Designing a minibinder against a DUF559 domain protein

The starting design is a 93-residue minibinder that lays its first helix across a patch of helix, strand and loop on its target, a DUF559 domain-containing protein from Gloeocapsopsis. All the structures here, and the effect of every sequence change, are inferred by computation, not measured.

Target sequence: MPALSDTYSTNIQHILSDALTSAGIEHIQNHCLDGYHFNFAFPGHKLIVEVDSNKYSGNLYKKAEQKADDQQRDARLNQLGYQVIRYSNQAVKNSTKGVVLSIQRHLLACQAQKTK

Starting design: SQMIQDMAYELKGHIYTMHDNVDGDDDASKEDKRLAKKALDAVKKLVAGKATAQYLEPILKKLAKSSYKMVRNSAKKLLAANQAIIAAEEAAN

The predicted pose of the binder on its target:
């Protein structure tokens, strides 16, 4: 089932994609893995990055439903050897450099495990 | 040092995410929300060079004792990252 993005989420994902490109980090948006769609995947690395909108007041039910879905997806990916990292929309928007540095560190850690 | 600055920027991204999750979580206490905001403000000062990682540590220690498991577990990871910055700052001096 394809991921559905609203205009705000699309803009935030574009911010991160542009920053990753500027840092020379190859990535895939809207990656389908094991029947799930993920915001960002990284070729040759078992790393998934998700950028999630935070719930606003009055929407407890929708937030609880999203949390349960995320836990099921994460557990499945962990069984496949993937690490899943989540950032809020505000973290991507207001701390873009920190998000990119975190992703870069995780990618380097994956490479260090593969070297002899 | 650039390594310390990079660690601080990385920590800021994770604290921003913890703050947003806590702020939007009706199960989080008023105290957790207050401390998460305080942690965000403190890490912004750390990145700006207006505070040290030592300043941020007690805020994260309080969050790491939260009765709410989601906050407690997130804060323990952030505390460990902050303590790594403290150690790096001490080694650079």
């Amino acid at each position: 089932m394809p991921a559905l993005s609203d205009t705000y989420s699309t803009n935030i994902q574009h911010i991160l994609s542009d920053a990753l490109t500027s840092a020379g980090i190859e990535h895939i948006q809207n990656h389908c893995l094991d029947g799930y769609h993920f915001n960002f995947a990284f070729p040759g690395h078992k790393l998934i990055v998700e950028v999630d909108s935070n719930k606003y007041s009055g929407n407890l039910y929708k937030k609880a439903e999203q949390k349960a879905d995320d836990q099921q997806r994460d557990a499945r990916l962990n069984q496949l050897g993937y690490q899943v990292i989540r950032y809020s929309n505000q973290a991507v928007k207001n701390s873009t450099k920190g998000v990119v540095l975190s992703i870069q560190r995780h990618l380097l850690a994956c490479q260090a495990q593969k070297t002899k | 040092s650039q390594m310390i600055q990079d660690m601080a920027y990385e920590l800021k991204g994770h604290i921003y995410t913890m703050h947003d999750n806590v702020d939007g979580d009706d199960d989080a206490s008023k105290e957790d929300k207050r401390l998460a905001k305080k942690a965000l403000d403190a890490v912004k000062k750390l990145v700006a060079g207006k505070a040290t990682a030592q300043y941020l540590e007690p805020i994260l220690k309080k969050l790491a004792k939260s009765s709410y498991k989601m906050v407690r577990n997130s804060a323990k990871k952030l505390l460990a990252a902050n303590q790594a910055i403290i150690a790096a700052e001490e080694a650079a001096n």

At the early end of that helix, the binder's D6 rests on the target's L101 and its Y9 on K97, while its E10 lies against S102 and forms a salt bridge with R105. Midway, the binder's K12 leans on the target's loop residue S95, G13 hydrogen-bonds to S95 through the backbone, and H14 meets Y87 and hydrogen-bonds to S102. Further along, the binder's Y16 covers the target's Q90, A91, N94 and S95. The binder's T17 sits on the strand residues Y87 and S88, hydrogen-bonding to the S88 backbone, and its D20 lies against S88 and Q90.

Each round alters the incumbent, the best design so far, and is judged against it. Changes are always to the binder.

1. Problem: Is predicted binding better after E10→Q and D25→E, or not?

Solution: Not. It is far worse, and the starting design stays. E10 had paired with the target's R105, whereas D25, in a loop, only grazed the target's K63. The variant has no reliable pose from which to read new contacts. Glutamine keeps glutamate's length without its charge, so a lost salt bridge is a plausible cause, but the two changes cannot be separated.

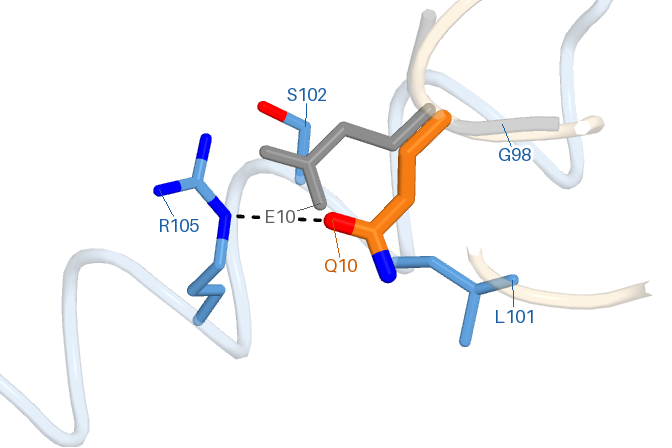
E10→Q beside the target's L101, S102 and R105, with the old side chain in gray, the new one in orange and target residues in blue. Here and below, any dashes link polar atoms that lie close in one sampled model; the discussion ignores those that don't recur across predictions.

2. Problem: How does Y16→T alter the way the binder is predicted to recognise the target?

Solution: Recognition worsens sharply, and the change is dropped. The tyrosine spread over the target's Q90, A91, N94 and S95; with threonine, the binder cannot be placed with confidence. A short, branched side chain probably cannot cover the surface that an aromatic ring does.

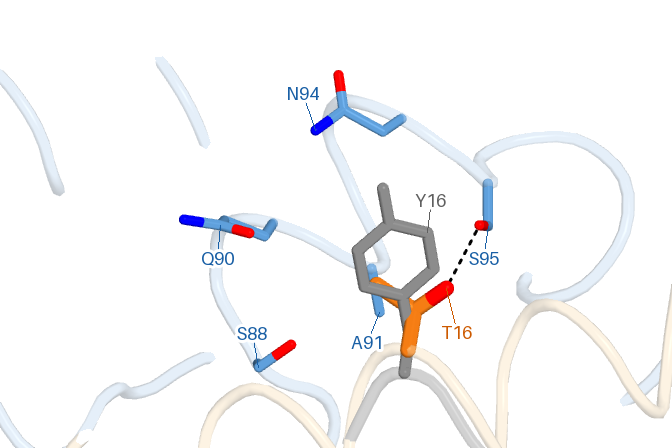
Y16→T with the target's Q90, A91, N94 and S95.

3. Problem: Does D20→N cost us anything in predicted binding to the target?

Solution: Yes, binding is lost, so D20 stays. The aspartate lay against the target's S88 and Q90, and the variant's position is uncertain. Asparagine is nearly the same shape, which suggests that the charge matters, or that this polar spot prefers a group that only accepts hydrogen bonds.

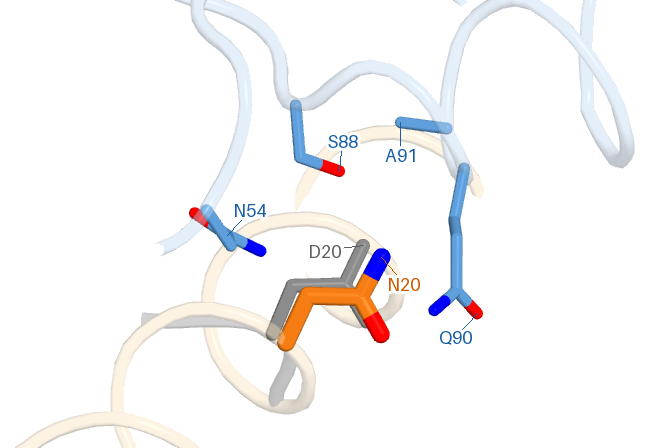
D20→N, laid onto the earlier design's pose, near the target's S88 and Q90.

4. Problem: What is Y9→G likely to do to binding?

Solution: Likely diminish it a great deal, and the incumbent stands. Y9 rested on the target's K97, and no dependable pose emerges without it. Glycine removes the side chain and also makes a helix more flexible, so either effect could be responsible.

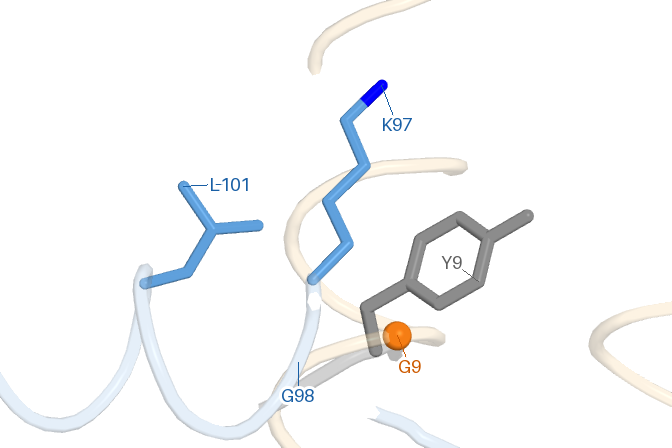
Y9→G with the target's K97, G98 and L101.

5. Problem: True or false: E10→D with D26→Q would cost the binder some of its predicted binding.

Solution: True, much is lost, and neither change is kept. The loop residue D26 had only brushed the target's G58, while E10 reached R105. Aspartate keeps the charge on a shorter arm and may fall short of the arginine. With a second change present and no trustworthy pose, that remains a guess.

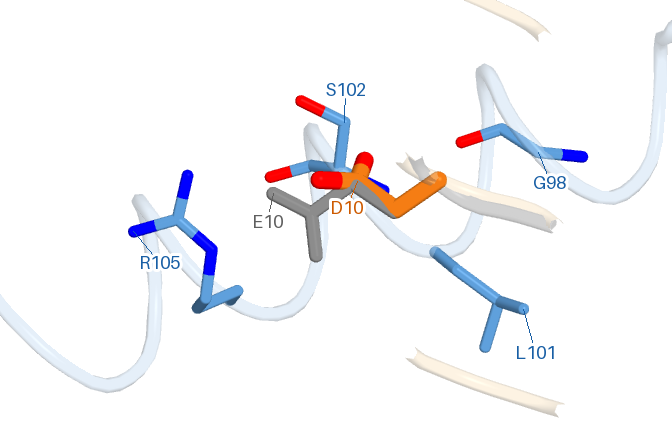
E10→D, laid onto the earlier design's pose, near the target's S102 and R105.

6. Problem: Is predicted binding better after N21→Y, or not?

Solution: Better, yes, and this variant becomes the incumbent. N21, on the first helix, only skimmed the target's N54. The tyrosine comes within reach of D52, N54, R86, Y87 and S88, though it touches each lightly. Meanwhile the binder's Y16 gains a hydrogen bond to the target's N94 and stops resting on S95. The larger side chain probably helps by extending the interface over the target's strands.

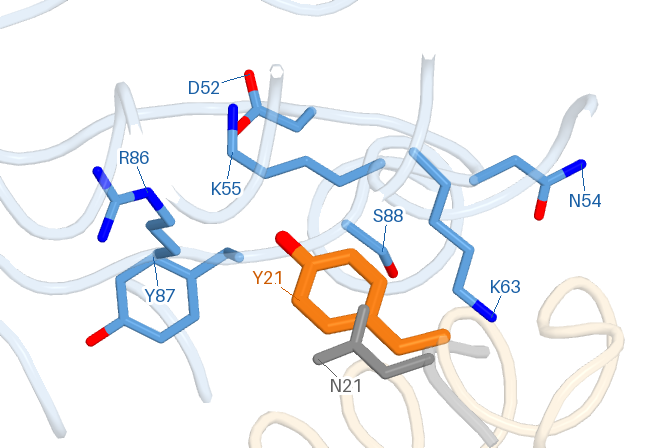
N21→Y with the target's D52, N54, R86, Y87 and S88.

7. Problem: How do G13→L and D20→Y alter predicted recognition of the target?

Solution: Recognition worsens greatly, and both are discarded. Where G13 made a backbone hydrogen bond to the target's S95, leucine presses on Y87, S95, G98 and V99. D20 had been hydrogen-bonding to the target's S88 and lying against Q90, but tyrosine merely grazes Q90. The binder shifts, its K12 leaves S95, and its H14 loses both Y87 and the bond to S102. Added bulk may be levering the helix out of place, though neither change can be blamed alone.

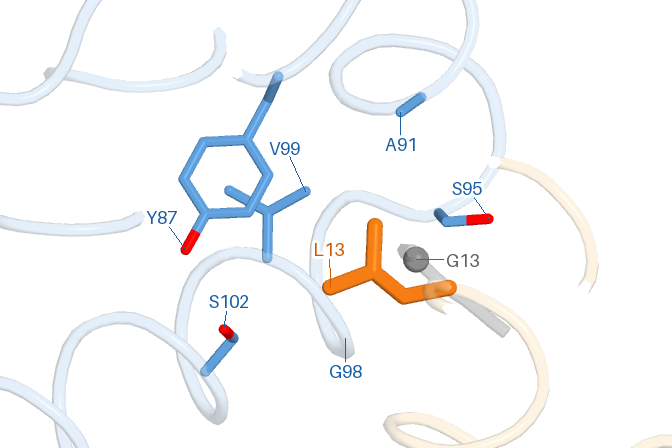
G13→L among the target's Y87, S95, G98 and V99.

8. Problem: Does E10→P cost us anything in predicted binding?

Solution: Yes, a great deal, so the incumbent is unchanged. E10 had touched the target's S102 and paired with R105, and the proline variant finds no convincing pose. Proline has no charge and lacks the backbone NH that a helix uses for hydrogen bonding, so it may harm both the contact and the helix.

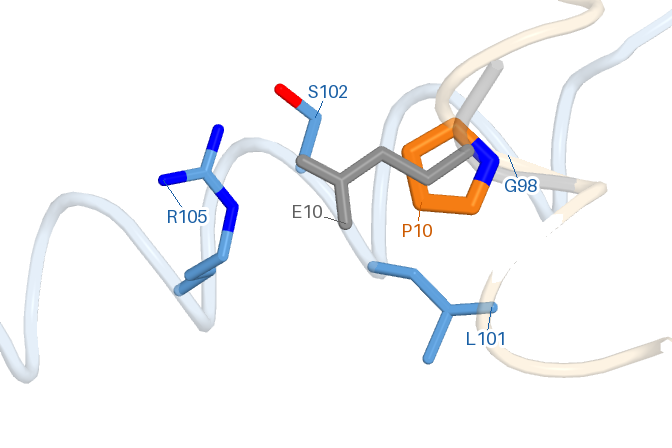
E10→P, laid onto the earlier design's pose, near the target's S102 and R105.

9. Problem: What is E10→S likely to do to binding?

Solution: Likely diminish it, and E10 is retained. Serine sits against the target's L101 and S102, and the binder's H14 also settles against S102, but the salt bridge to R105 is gone. Since the binder still docks, this is clearer evidence that a long, acidic side chain is useful here.

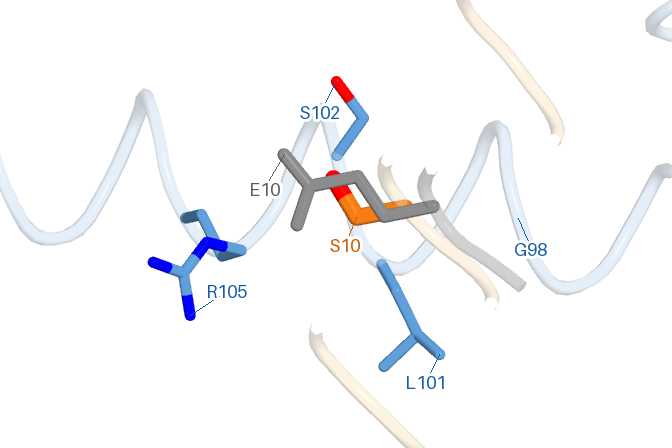
E10→S with the target's L101, S102 and R105.

10. Problem: True or false: D20→T would cost the binder some of its predicted binding.

Solution: True, and the loss is large, so the change is set aside. Aspartate hydrogen-bonded to the target's S88 and lay against Q90; threonine leaves the pose unresolved. Like asparagine, it is polar but neutral, which again points to the carboxylate. Its branching also suits a helix poorly and may add to the cost.

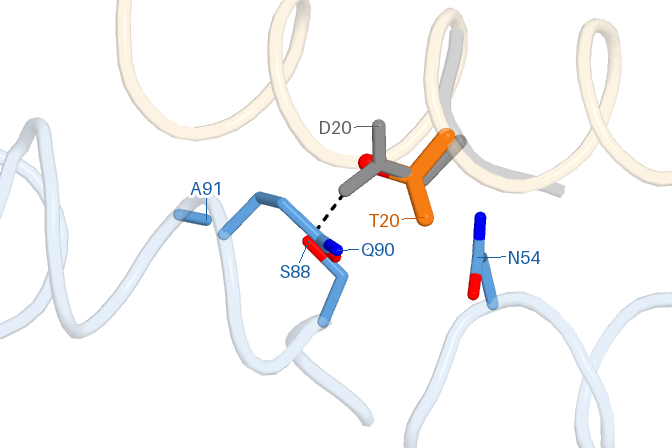
D20→T with the target's S88, Q90 and A91.

11. Problem: Is predicted binding better after Y9→E, or not?

Solution: Better, yes, and the new incumbent carries E9 along with Y21. Glutamate rests on the target's K97 just as tyrosine did. Elsewhere the binder gives up hydrogen bonds from Y16 to the target's N94 and from D20 to S88, so the contacts do not explain the gain. An acid beside a lysine may be favorable, although no salt bridge appears. Taken with round 4, this suggests that position 9 benefits from a side chain but needs no ring.

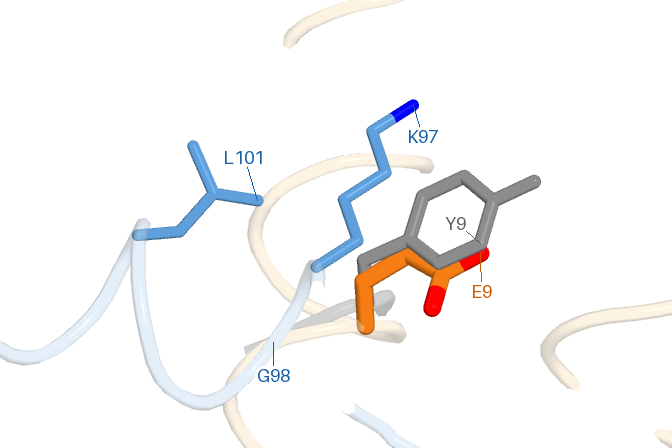
Y9→E with the target's K97, G98 and L101.

12. Problem: How does K12→M alter predicted recognition of the target?

Solution: Recognition is essentially unchanged, and the incumbent keeps K12. Methionine leans on the target's S95 as lysine did. Both are long and flexible, so the contact seems to depend little on the positive charge.

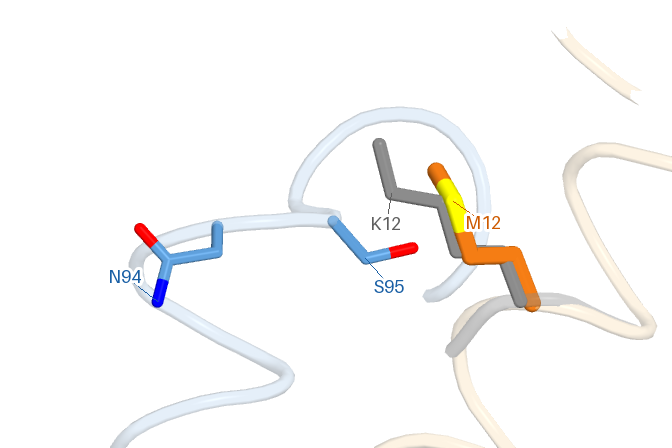
K12→M beside the target's N94 and S95.

13. Problem: Does D6→W cost us anything in predicted binding?

Solution: Yes, binding is lost, and D6 remains. Both residues touch the target's L101, and the binder's D20 even regains its hydrogen bond to S88, so the contacts offer no clear reason. Tryptophan might seem a good partner for leucine, but removing an acid near the target's K97 may outweigh any benefit.

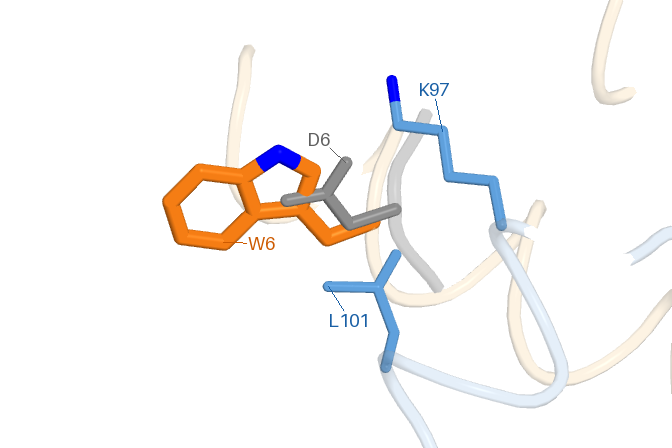
D6→W beside the target's K97 and L101.

14. Problem: What is G13→N likely to do to binding?

Solution: Likely diminish it, so the change is not adopted. In this incumbent, G13 only brushes the target's A91 and S95. Asparagine presses on Y87, G98 and V99, makes a backbone hydrogen bond to S95 and bonds to the backbone of G98. The binder's D20 recovers its bond to the target's S88, but H14 loses Y87, as it did in the leucine variant. The extra contacts may come at the price of crowding a tight, partly nonpolar space with an amide.

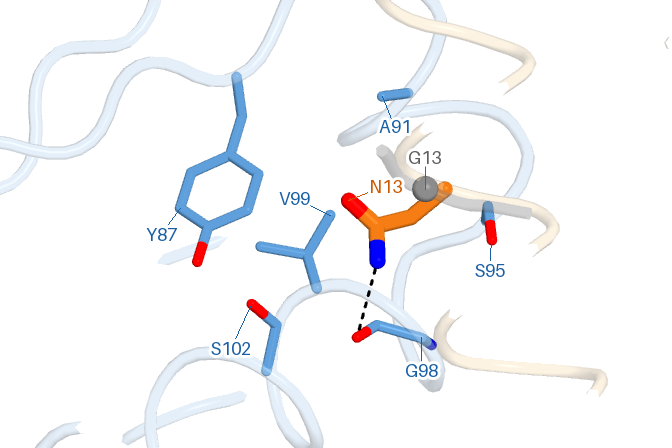
G13→N among the target's Y87, S95, G98 and V99.

15. Problem: True or false: E10→P, now in the design carrying E9 and Y21, would cost the binder some of its predicted binding.

Solution: True, binding is lost, and E10 stays. This time the binder docks, with proline against the target's L101, S102 and R105, but there is no salt bridge. The binder's E9 picks up L101 as D6 lets go of it, D20 bonds to S88, and D25 loses a salt bridge with the target's K67. Touching R105 is apparently no substitute for pairing with its charge.

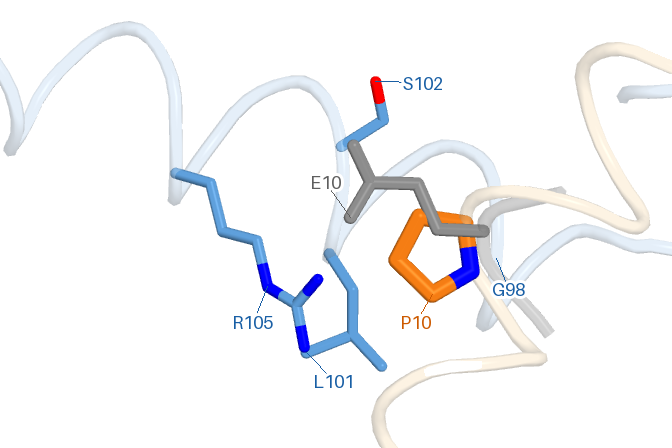
E10→P with the target's L101, S102 and R105.

16. Problem: Is predicted binding better after D20→W and Y21→V, or not?

Solution: Not. It is far worse, and both are rejected. D20 lay against the target's S88 and Q90, here hydrogen-bonding to Q90. Tryptophan touches both and N54 too, but makes no such bond. Y21 rested on the target's S88, whereas valine makes no lasting contact. Losing either the carboxylate or the ring's reach could account for the decline.

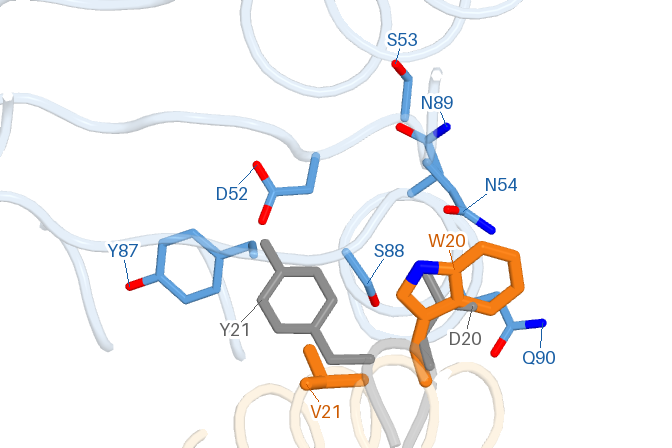
D20→W and Y21→V near the target's D52, N54, S88 and Q90.

17. Problem: How do G13→A and H14→N alter predicted recognition of the target?

Solution: Recognition improves, and both changes join the incumbent. G13 had only skimmed the target's A91 and S95, while alanine nestles against G98 and V99. H14 had rested on the target's Y87 and hydrogen-bonded to S102, and asparagine touches them only lightly. The binder's E10 adds a contact with L101, and D20 again bonds to S88. A methyl group may fill the gap without crowding it and steady the helix, or the smaller residue at 14 may ease the fit. The credit belongs to the pair.

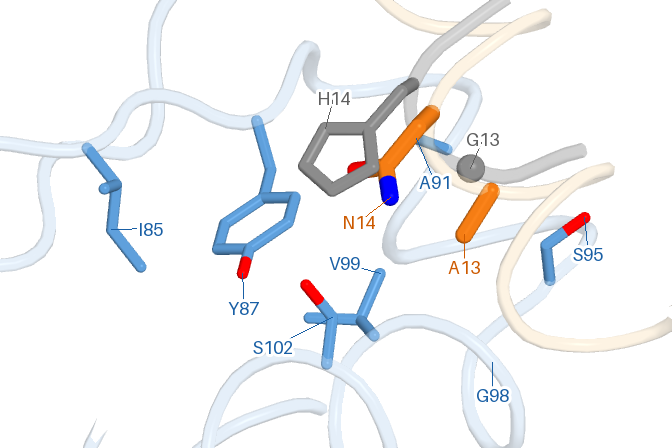
G13→A and H14→N with the target's Y87, G98, V99 and S102.

This last incumbent is the best design overall. It carries Y9→E, G13→A, H14→N and N21→Y, and is predicted to bind far better than the start, with a confidently modelled interface.

Final design: SQMIQDMAEELKANIYTMHDYVDGDDDASKEDKRLAKKALDAVKKLVAGKATAQYLEPILKKLAKSSYKMVRNSAKKLLAANQAIIAAEEAAN

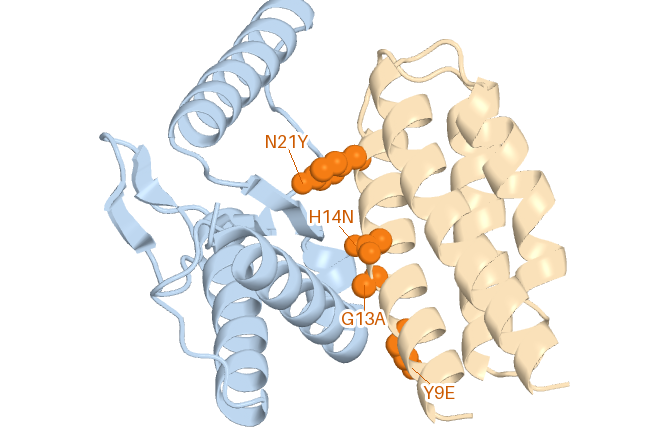
The whole final complex, with the target in pale blue, the binder in pale orange and the side chains that differ from the start as orange spheres.

The predictions favor a helix with acids facing the target's basic residues. Glutamate at binder position 10 pairs with R105, and every variant replacing it fares worse. In the final model D6 pairs with the target's K97, and the loop residues D25 and D27 with K67. At position 9, glutamate is preferred to tyrosine. Position 12, beside S95, accepts lysine or methionine.

In the middle of the helix, the predictions favor a small residue against the target's G98 and V99: alanine at 13, tested only together with asparagine at 14. Further along, they favor the broad ring of Y16 over the target's Q90, A91 and N94, aspartate at 20 against S88 and Q90, and tyrosine at 21, which finishes resting on R86 and hydrogen-bonded to D52. T17 retains its bond to the target's S88 backbone, though no round tests it.

The predictions argue against glycine at 9, proline or serine at 10, tryptophan at 6, side chains larger than alanine at 13, a short residue in place of Y16, and giving up the carboxylate at 20.